Engineer: The target is a bacterial GIY-YIG domain-containing protein: MFFTYILKSVKDNKLYIGYTSDLRKRLKEHNSGLVKSTRPRKPLILVYYEAYASKQDAVKREHNLKLQAKALSQLKNRIKSSLEA

The starting antibody Fv, numbered sequentially along each chain, is: VH: QVQLVQSGAEVKKPGASVKVSCKASGYTFTYQQMHWVRQAPGQGLEWMGYIFPGYSFTKYNEKFKGKATMTSDTSASTAYMELSSLRSDDTAVYYCARGRLFLPGWFYWGQGTTVTVSS VL: DIVMTQSPSTLSASVGDRVTITCKASQSIGSELAWYQQKPGKAPKLLISDASLLESGVPSRFSGSGSGTEFTLTISSLQPDDFATYFCQQSYDSPETFGQGTKLEIK

The predicted pose of the binder on its target:
Amino acid sequence: MFFTYILKSVKDNKLYIGYTSDLRKRLKEHNSGLVKSTRPRKPLILVYYEAYASKQDAVKREHNLKLQAKALSQLKNRIKSSLEA
Amino acid sequence: QVQLVQSGAEVKKPGASVKVSCKASGYTFTYQQMHWVRQAPGQGLEWMGYIFPGYSFTKYNEKFKGKATMTSDTSASTAYMELSSLRSDDTAVYYCARGRLFLPGWFYWGQGTTVTVSS
Amino acid sequence: DIVMTQSPSTLSASVGDRVTITCKASQSIGSELAWYQQKPGKAPKLLISDASLLESGVPSRFSGSGSGTEFTLTISSLQPDDFATYFCQQSYDSPETFGQGTKLEIK
Repeated sequence: MFFTYILKSVKDNKLYIGYTSDLRKRLKEHNSGLVKSTRPRKPLILVYYEAYASKQDAVKREHNLKLQAKALSQLKNRIKSSLEA
Repeated sequence: QVQLVQSGAEVKKPGASVKVSCKASGYTFTYQQMHWVRQAPGQGLEWMGYIFPGYSFTKYNEKFKGKATMTSDTSASTAYMELSSLRSDDTAVYYCARGRLFLPGWFYWGQGTTVTVSS
Repeated sequence: DIVMTQSPSTLSASVGDRVTITCKASQSIGSELAWYQQKPGKAPKLLISDASLLESGVPSRFSGSGSGTEFTLTISSLQPDDFATYFCQQSYDSPETFGQGTKLEIK
């Protein structure tokens, strides 16, 4: 399985969008300072993920969430109740 | 059901300190930020900062560094905001509000605590 | 600091009117904007998040639009309960900042 995921930085309150084949390992790497782009932004919280059987589908989803404001807004609206909990 | 219940109104003299509490219920206290906002009489809203109890992390608006100290007691699910060296221009209503991780804006607010500083 | 400027500062209107309140950010904030209603002696009530997402329990006559630097709150048909002060808030950058408020008064 391949995962598209969204983190939030405790430090700067901004999102990070990524993909991985091992979500638990990747979260540990982010919070251990092993990912250059998020090293100064630790700690990071997992706020959302989606699982895909295809790596290509996970990568495409990550790309769309990063670059298409509408994609992220539609996701927020779809899961609004979960985000309010 | 999420609730934020703040401590009662305070009347203080200049130079004193005050500690406002915000007791949270209906959610896991350590999983969310707690924001503090002030509103001086007849004025707009001013963000003071937040505490993230689960990470022992606090962020202050630079304007309030040295004036405000934000703490929490996780066993009591309570956030605190202490104001030191009070002046008359610290007279305001102080609100706590629960943050959200993924959406801007805060749905849950305390009822407000009026702090009056007068000689 | 990101300055949020609301217009108008005061708005007089009648029940049934369509009203629009504008919020301008001093720099792009994407969609990281919320709208609040506040009545005297009460905490702010969240109406709209992420520029356009209507919050639970908020009447459908309220709507939000905009992105970047310009945002609007619209009330399609004003009701007696809507006379209040309205604030926008940006959450894009620290410190978080509010607009100065728009007081909506009965005409």

Analyst: Every structure and binding effect discussed here is computed rather than measured.

Engineer: Using H: and L: for the heavy and light chains, and no prefix for the target, what does L:Asp50Glu in CDR-L2 do?

Analyst: Predicted affinity decreases, so the starting design remains the baseline. Both acids form a salt bridge with target Lys76. Elsewhere, H:Leu101 stops packing against Lys8 and H:Phe102 leaves Leu72, while H:Leu103 gains Lys80. The longer side chain may shift the fit.

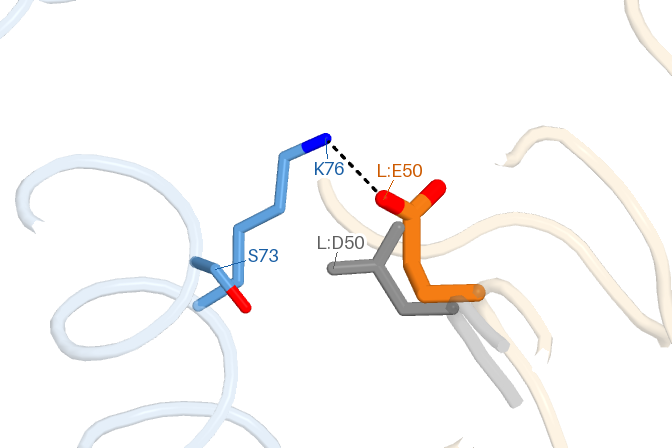
L:Asp50Glu with target Ser73 and Lys76, showing the old side chain in gray, the new in orange and target residues in blue. Only one of the repeated predictions is pictured each time, with dashes for its possible hydrogen bonds; the text follows the consensus of the predictions, so the two can differ.

Engineer: What about H:Phe102Asn in CDR-H3?

Analyst: Predicted affinity decreases sharply. The phenylalanine lies in a largely hydrophobic patch that includes Ile6, Leu15, Leu75, Ile79 and Leu83. A polar amide probably suits that environment poorly, though the mutant has no reliable bound model to confirm it.

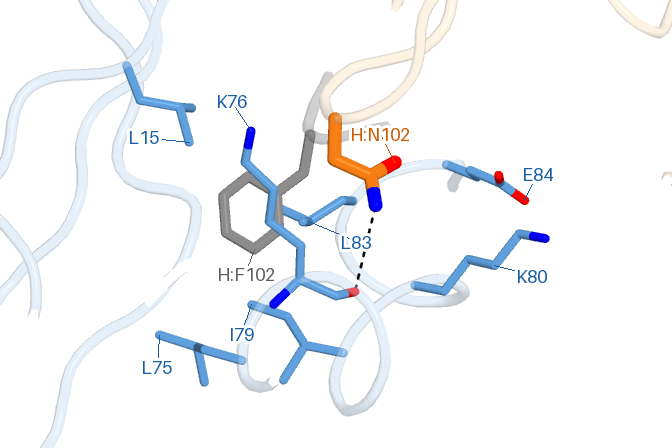
H:Phe102Asn with target Leu15, Leu75, Ile79 and Leu83.

Engineer: And H:Leu101Trp, H:Leu103Ile, L:Leu53Thr and L:Asp93Phe together?

Analyst: There is a large decrease in predicted affinity. In the baseline, H:Leu101 rests against Lys8, Ile45 and Val47, the other two leucines touch helical Lys76, and L:Asp93 pairs with Lys14. Tryptophan may crowd its site, and phenylalanine cannot form a salt bridge, but the mutant's placement is uncertain and no single change can be blamed.

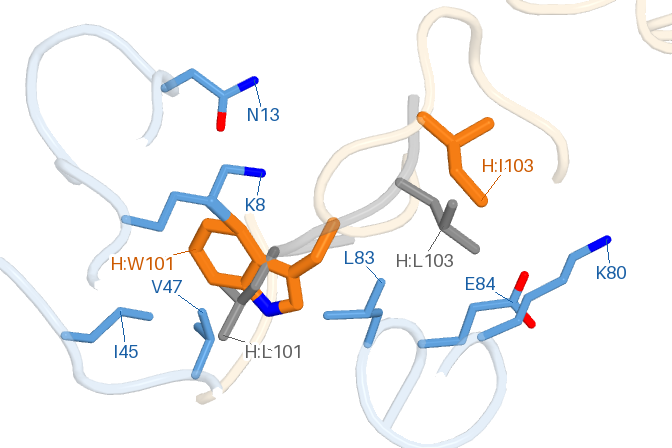
H:Leu101Trp and H:Leu103Ile with target Lys8, Ile45, Val47 and Leu83.

Engineer: How does the mutant with H:Tyr50Gln, H:Tyr55Ile, L:Glu55Trp and L:Ser56Trp fare?

Analyst: Its predicted affinity decreases greatly. It replaces two CDR-H2 tyrosines: H:Tyr50 hydrogen-bonds to the Val10 backbone, and H:Tyr55 covers Val10, Pro43 and Ile45. It also puts bulky rings at positions near Glu84. Either could hurt, but no dependable pose emerges.

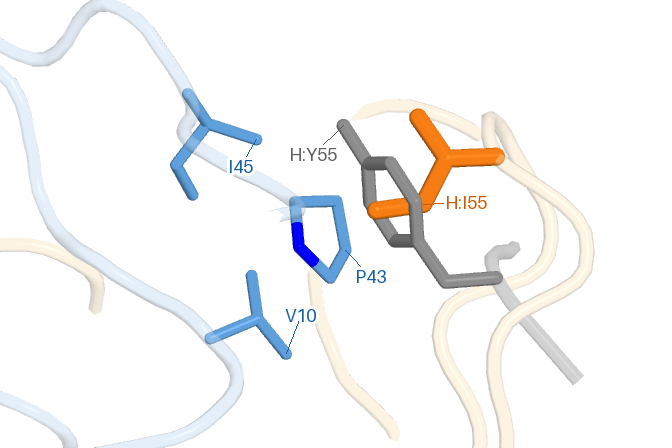
H:Tyr55Ile with target Val10, Pro43 and Ile45.

Engineer: What happens with H:Phe107Gly in CDR-H3?

Analyst: Predicted affinity is about the same, and the baseline stays. Neither residue holds a lasting contact with the target, and losing the hydrogen bond from H:Arg98 to the Ala85 backbone appears to cost little.

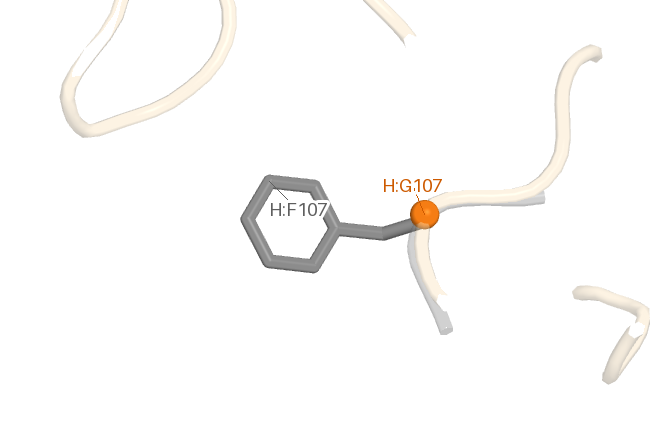
H:Phe107Gly, with no target residue near enough to draw.

Engineer: Suppose we combine H:Gln32Arg, H:Arg100Gly, H:Phe102Ala and L:Ser91Asn?

Analyst: Predicted affinity increases, and all four enter the baseline. In CDR-H1, H:Arg32 hydrogen-bonds to the backbone of Ala85, a residue the glutamine only grazes. L:Asn91 just brushes Lys14.

CDR-H3 gives up the H:Arg100 salt bridge to Glu84 and the phenylalanine's broad packing. In exchange, H:Ala102 touches Val47 and forms a backbone-to-backbone hydrogen bond with Leu83, while H:Leu101 forms such bonds with Leu83 and Ala85. Smaller residues may let the loop settle against the target's main chain. The ring at H:102 is thus dispensable in this combination, though no one change can take the credit.

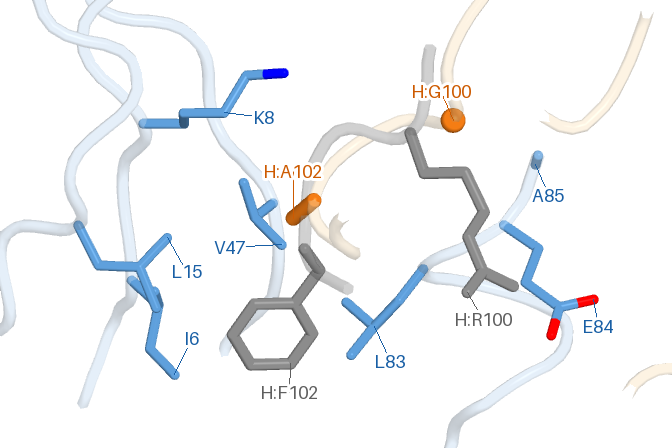
H:Phe102Ala and H:Arg100Gly with target Lys8, Val47, Leu83, Glu84 and Ala85.

Engineer: From there, what does H:Phe52Leu in CDR-H2 do?

Analyst: It decreases predicted affinity. Leucine still meets Val10, but nearby H:Tyr55 loses Val10 and Ile45, and the H:Tyr50 hydrogen bond moves to the Lys11 backbone. The flat ring may fit this target loop better than a branched chain.

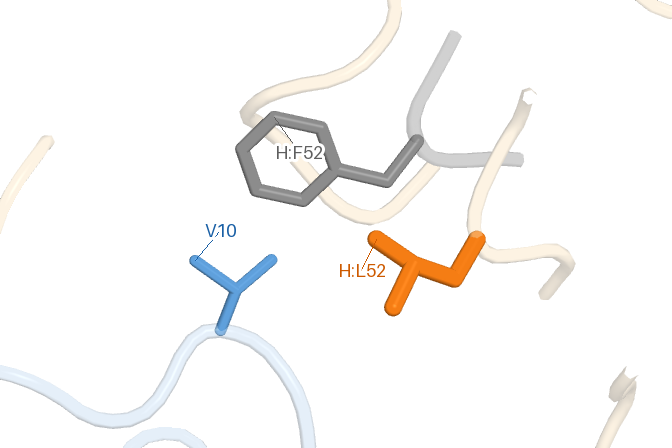
H:Phe52Leu beside target Val10.

Engineer: And L:Glu96Tyr in CDR-L3?

Analyst: Predicted affinity increases, so the tyrosine is kept. Glutamate scarcely reaches Asn13, whereas tyrosine hydrogen-bonds to it, plausibly because the rigid ring holds its hydroxyl farther out. H:Leu103 also gains packing against Lys76.

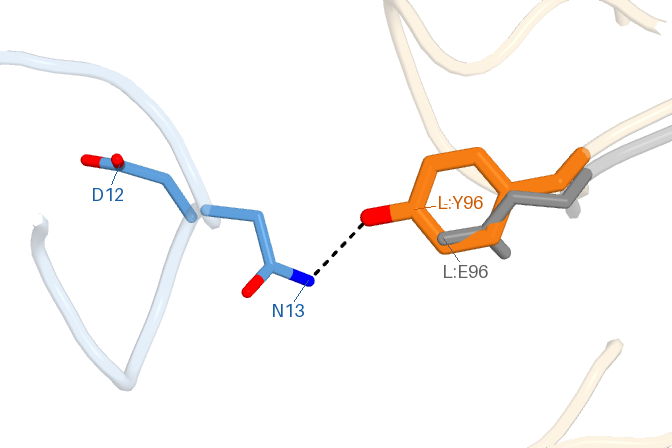
L:Glu96Tyr with target Asp12 and Asn13.

Engineer: What comes of H:Tyr55Leu, H:Phe57Val, H:Gly100Arg and L:Tyr92Glu?

Analyst: A steep decrease in predicted affinity. H:Arg100 regains its salt bridge with Glu84, and L:Glu92 forms one with Lys14. However, the backbone bonds from H:Leu101 to Ala85 and H:Ala102 to Leu83 disappear, and H:Leu55 keeps only Pro43. The charge pairs apparently cannot repay the lost backbone pairing and aromatic packing.

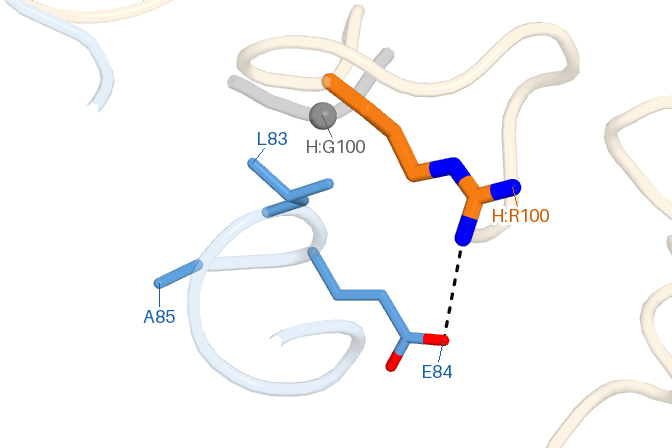
H:Gly100Arg with target Leu83, Glu84 and Ala85.

Engineer: How about H:Phe57Ser, L:Asp50Lys, L:Tyr92Pro and L:Tyr96Asp?

Analyst: Predicted affinity decreases substantially. With no trustworthy pose, the explanation rests on the baseline, where H:Phe57 lies against Val10 and Lys11, L:Asp50 pairs with Lys76, and the tyrosines bond to Lys14 and Asn13. Lysine could repel Lys76, proline restricts the backbone, and serine and aspartate lack the rings' reach.

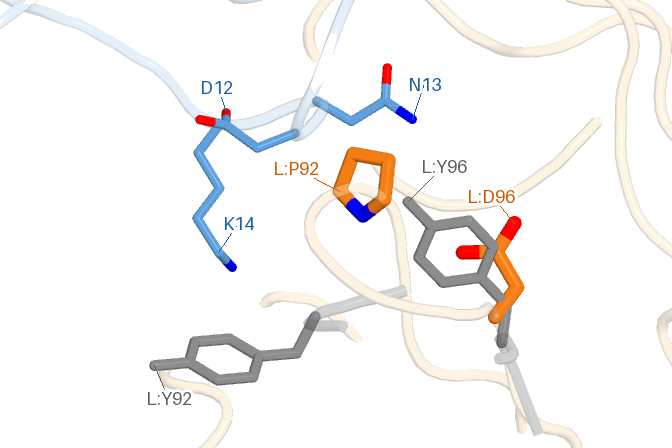
L:Tyr92Pro and L:Tyr96Asp, overlaid on the baseline pose, with target Asp12, Asn13 and Lys14.

Engineer: What do H:Gly99Pro and L:Glu55Leu give?

Analyst: Predicted affinity is essentially unchanged, and neither is kept. H:99 has no persistent target contact either way. Leucine removes a negative charge near Glu84, which should help, but H:Tyr55 loses packing and several hydrogen bonds rearrange, so the effects may cancel.

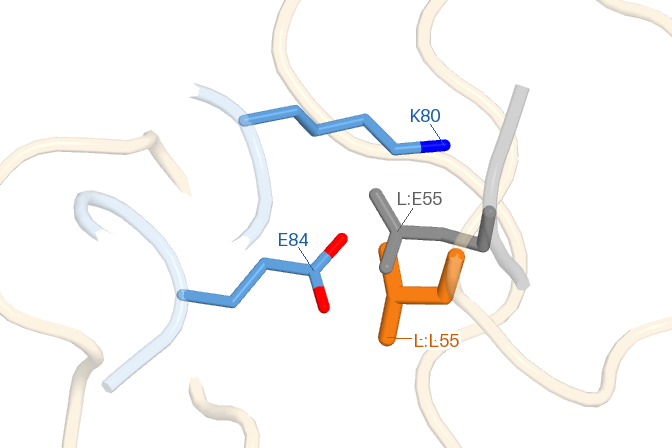
L:Glu55Leu with target Lys80 and Glu84.

Engineer: And L:Glu55Leu with H:Phe52Leu, H:Tyr55Asn and H:Phe57Ile?

Analyst: That combination decreases predicted affinity sharply. L:Leu55 packs against Glu84, but H:Asn55 and H:Ile57 no longer engage the target, and H:Leu52 retains only Val10. Stripping the aromatic cluster from around Val10, Pro43 and Ile45 is the likely cost.

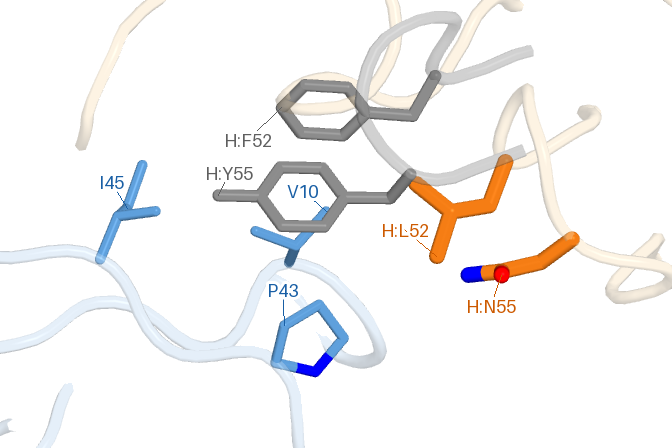
H:Phe52Leu and H:Tyr55Asn with target Val10, Pro43 and Ile45.

Engineer: What is the effect of H:Gln33Tyr plus H:Gly100Ile?

Analyst: Predicted affinity decreases by a wide margin. The new contacts alone don't explain it: tyrosine keeps the Asn13 bond and adds bonds to the Ser9 and Val10 backbones, while isoleucine meets Leu83 and Glu84. But H:Leu101 loses its backbone bond to Ala85, as it does when arginine replaces H:Gly100. A side chain there may obstruct the pairing, although neither mutant isolates that change.

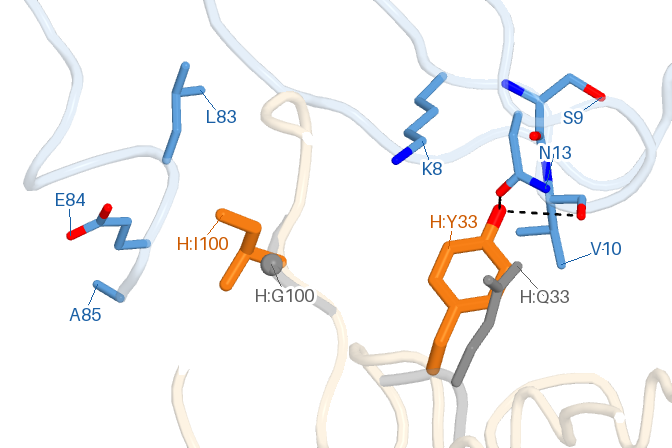
H:Gln33Tyr and H:Gly100Ile with target Ser9, Val10, Asn13, Leu83 and Glu84.

Engineer: How does H:Phe52Leu alone behave now that L:Tyr96 is present?

Analyst: Again, predicted affinity decreases. Here phenylalanine spans Val10 and Ile45, while leucine reaches only Val10, and H:Tyr55 slips off Val10. This supports a preference for the broader ring.

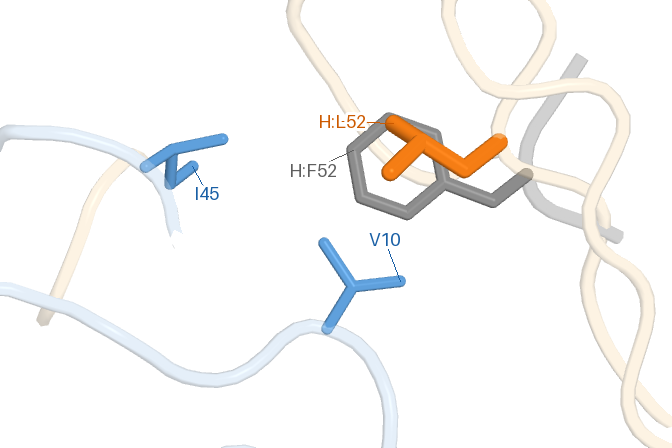
H:Phe52Leu with target Val10 and Ile45.

Engineer: And L:Ser94Thr in CDR-L3?

Analyst: Predicted affinity holds about level, so serine stays. Neither residue consistently touches the target, leaving the extra methyl group little to act on.

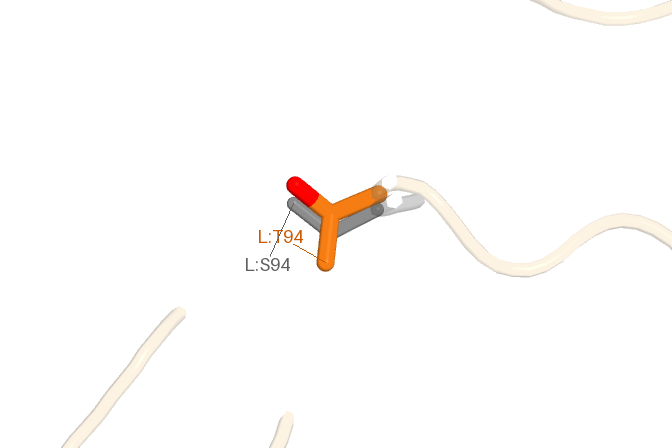
L:Ser94Thr, with no target residue within drawing range.

Engineer: What about H:Phe107Leu together with L:Glu55Leu?

Analyst: The pair increases predicted affinity and joins the baseline. H:Phe107 by now touches Glu84, and leucine preserves that contact, while L:Leu55 replaces a like-charge encounter with packing on the same residue. H:Gln33 and H:Tyr50 gain bonds to the Val10 and Lys11 backbones, though H:Tyr55 loses Val10 and Ile45, and H:Arg98 its bond to Glu84. Relieved repulsion probably contributes, but the earlier mutants carrying L:Leu55 show no gain, so the benefit may depend on the combination.

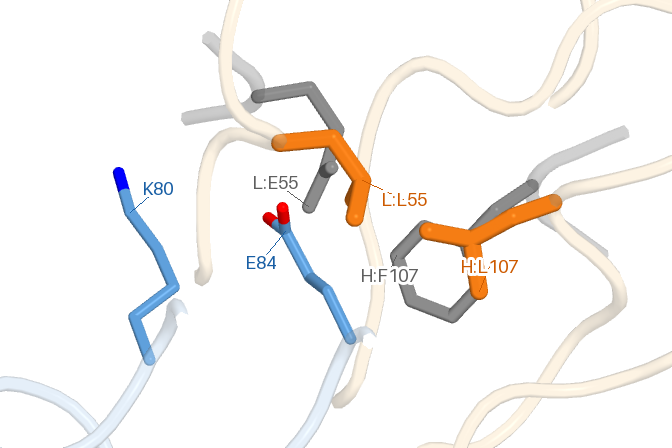
L:Glu55Leu and H:Phe107Leu with target Lys80 and Glu84.

Engineer: Which design is best overall?

Analyst: The one carrying H:Gln32Arg, H:Arg100Gly, H:Phe102Ala, H:Phe107Leu, L:Glu55Leu, L:Ser91Asn and L:Glu96Tyr. Its predicted affinity is far above the start's, and its interface is modelled with confidence. Its sequence is: VH: QVQLVQSGAEVKKPGASVKVSCKASGYTFTYRQMHWVRQAPGQGLEWMGYIFPGYSFTKYNEKFKGKATMTSDTSASTAYMELSSLRSDDTAVYYCARGGLALPGWLYWGQGTTVTVSS VL: DIVMTQSPSTLSASVGDRVTITCKASQSIGSELAWYQQKPGKAPKLLISDASLLLSGVPSRFSGSGSGTEFTLTISSLQPDDFATYFCQQNYDSPYTFGQGTKLEIK

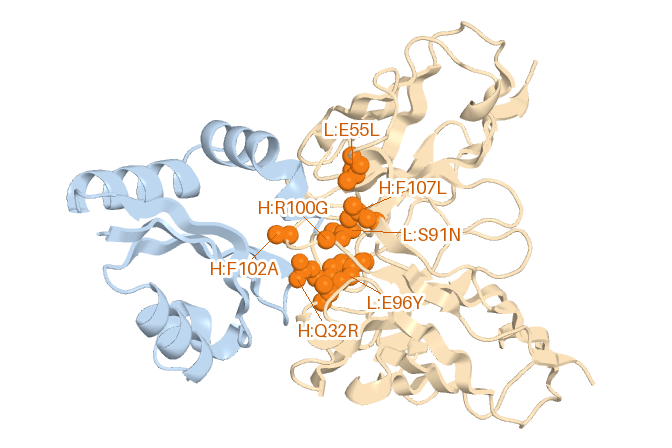
The final complex, with the target pale blue, the binder pale orange and side chains that differ from the start as orange spheres.

Engineer: So what does this target want from a binder?

Analyst: The predictions favor a CDR-H3 that pairs its backbone with target Leu83 and Ala85 through H:Leu101, flanked by small residues, H:Gly100 and H:Ala102. H:Arg32 and H:Arg98 add hydrogen bonds to Ala85, and leucines at H:103, H:107 and L:55 pack around Glu84.

Near Val10, Lys11 and Pro43, they favor aromatics at H:50, H:52, H:55 and H:57, though only H:Phe52 is tested alone. Asn13 takes hydrogen bonds from H:Gln33 and L:Tyr96, while the acids L:Glu32 and L:Asp50 meet Lys14 and Lys76.

They argue against thinning the aromatic cluster, lengthening L:Asp50 or placing asparagine at H:102, and more tentatively against bulk at H:100 or a negative charge facing Glu84.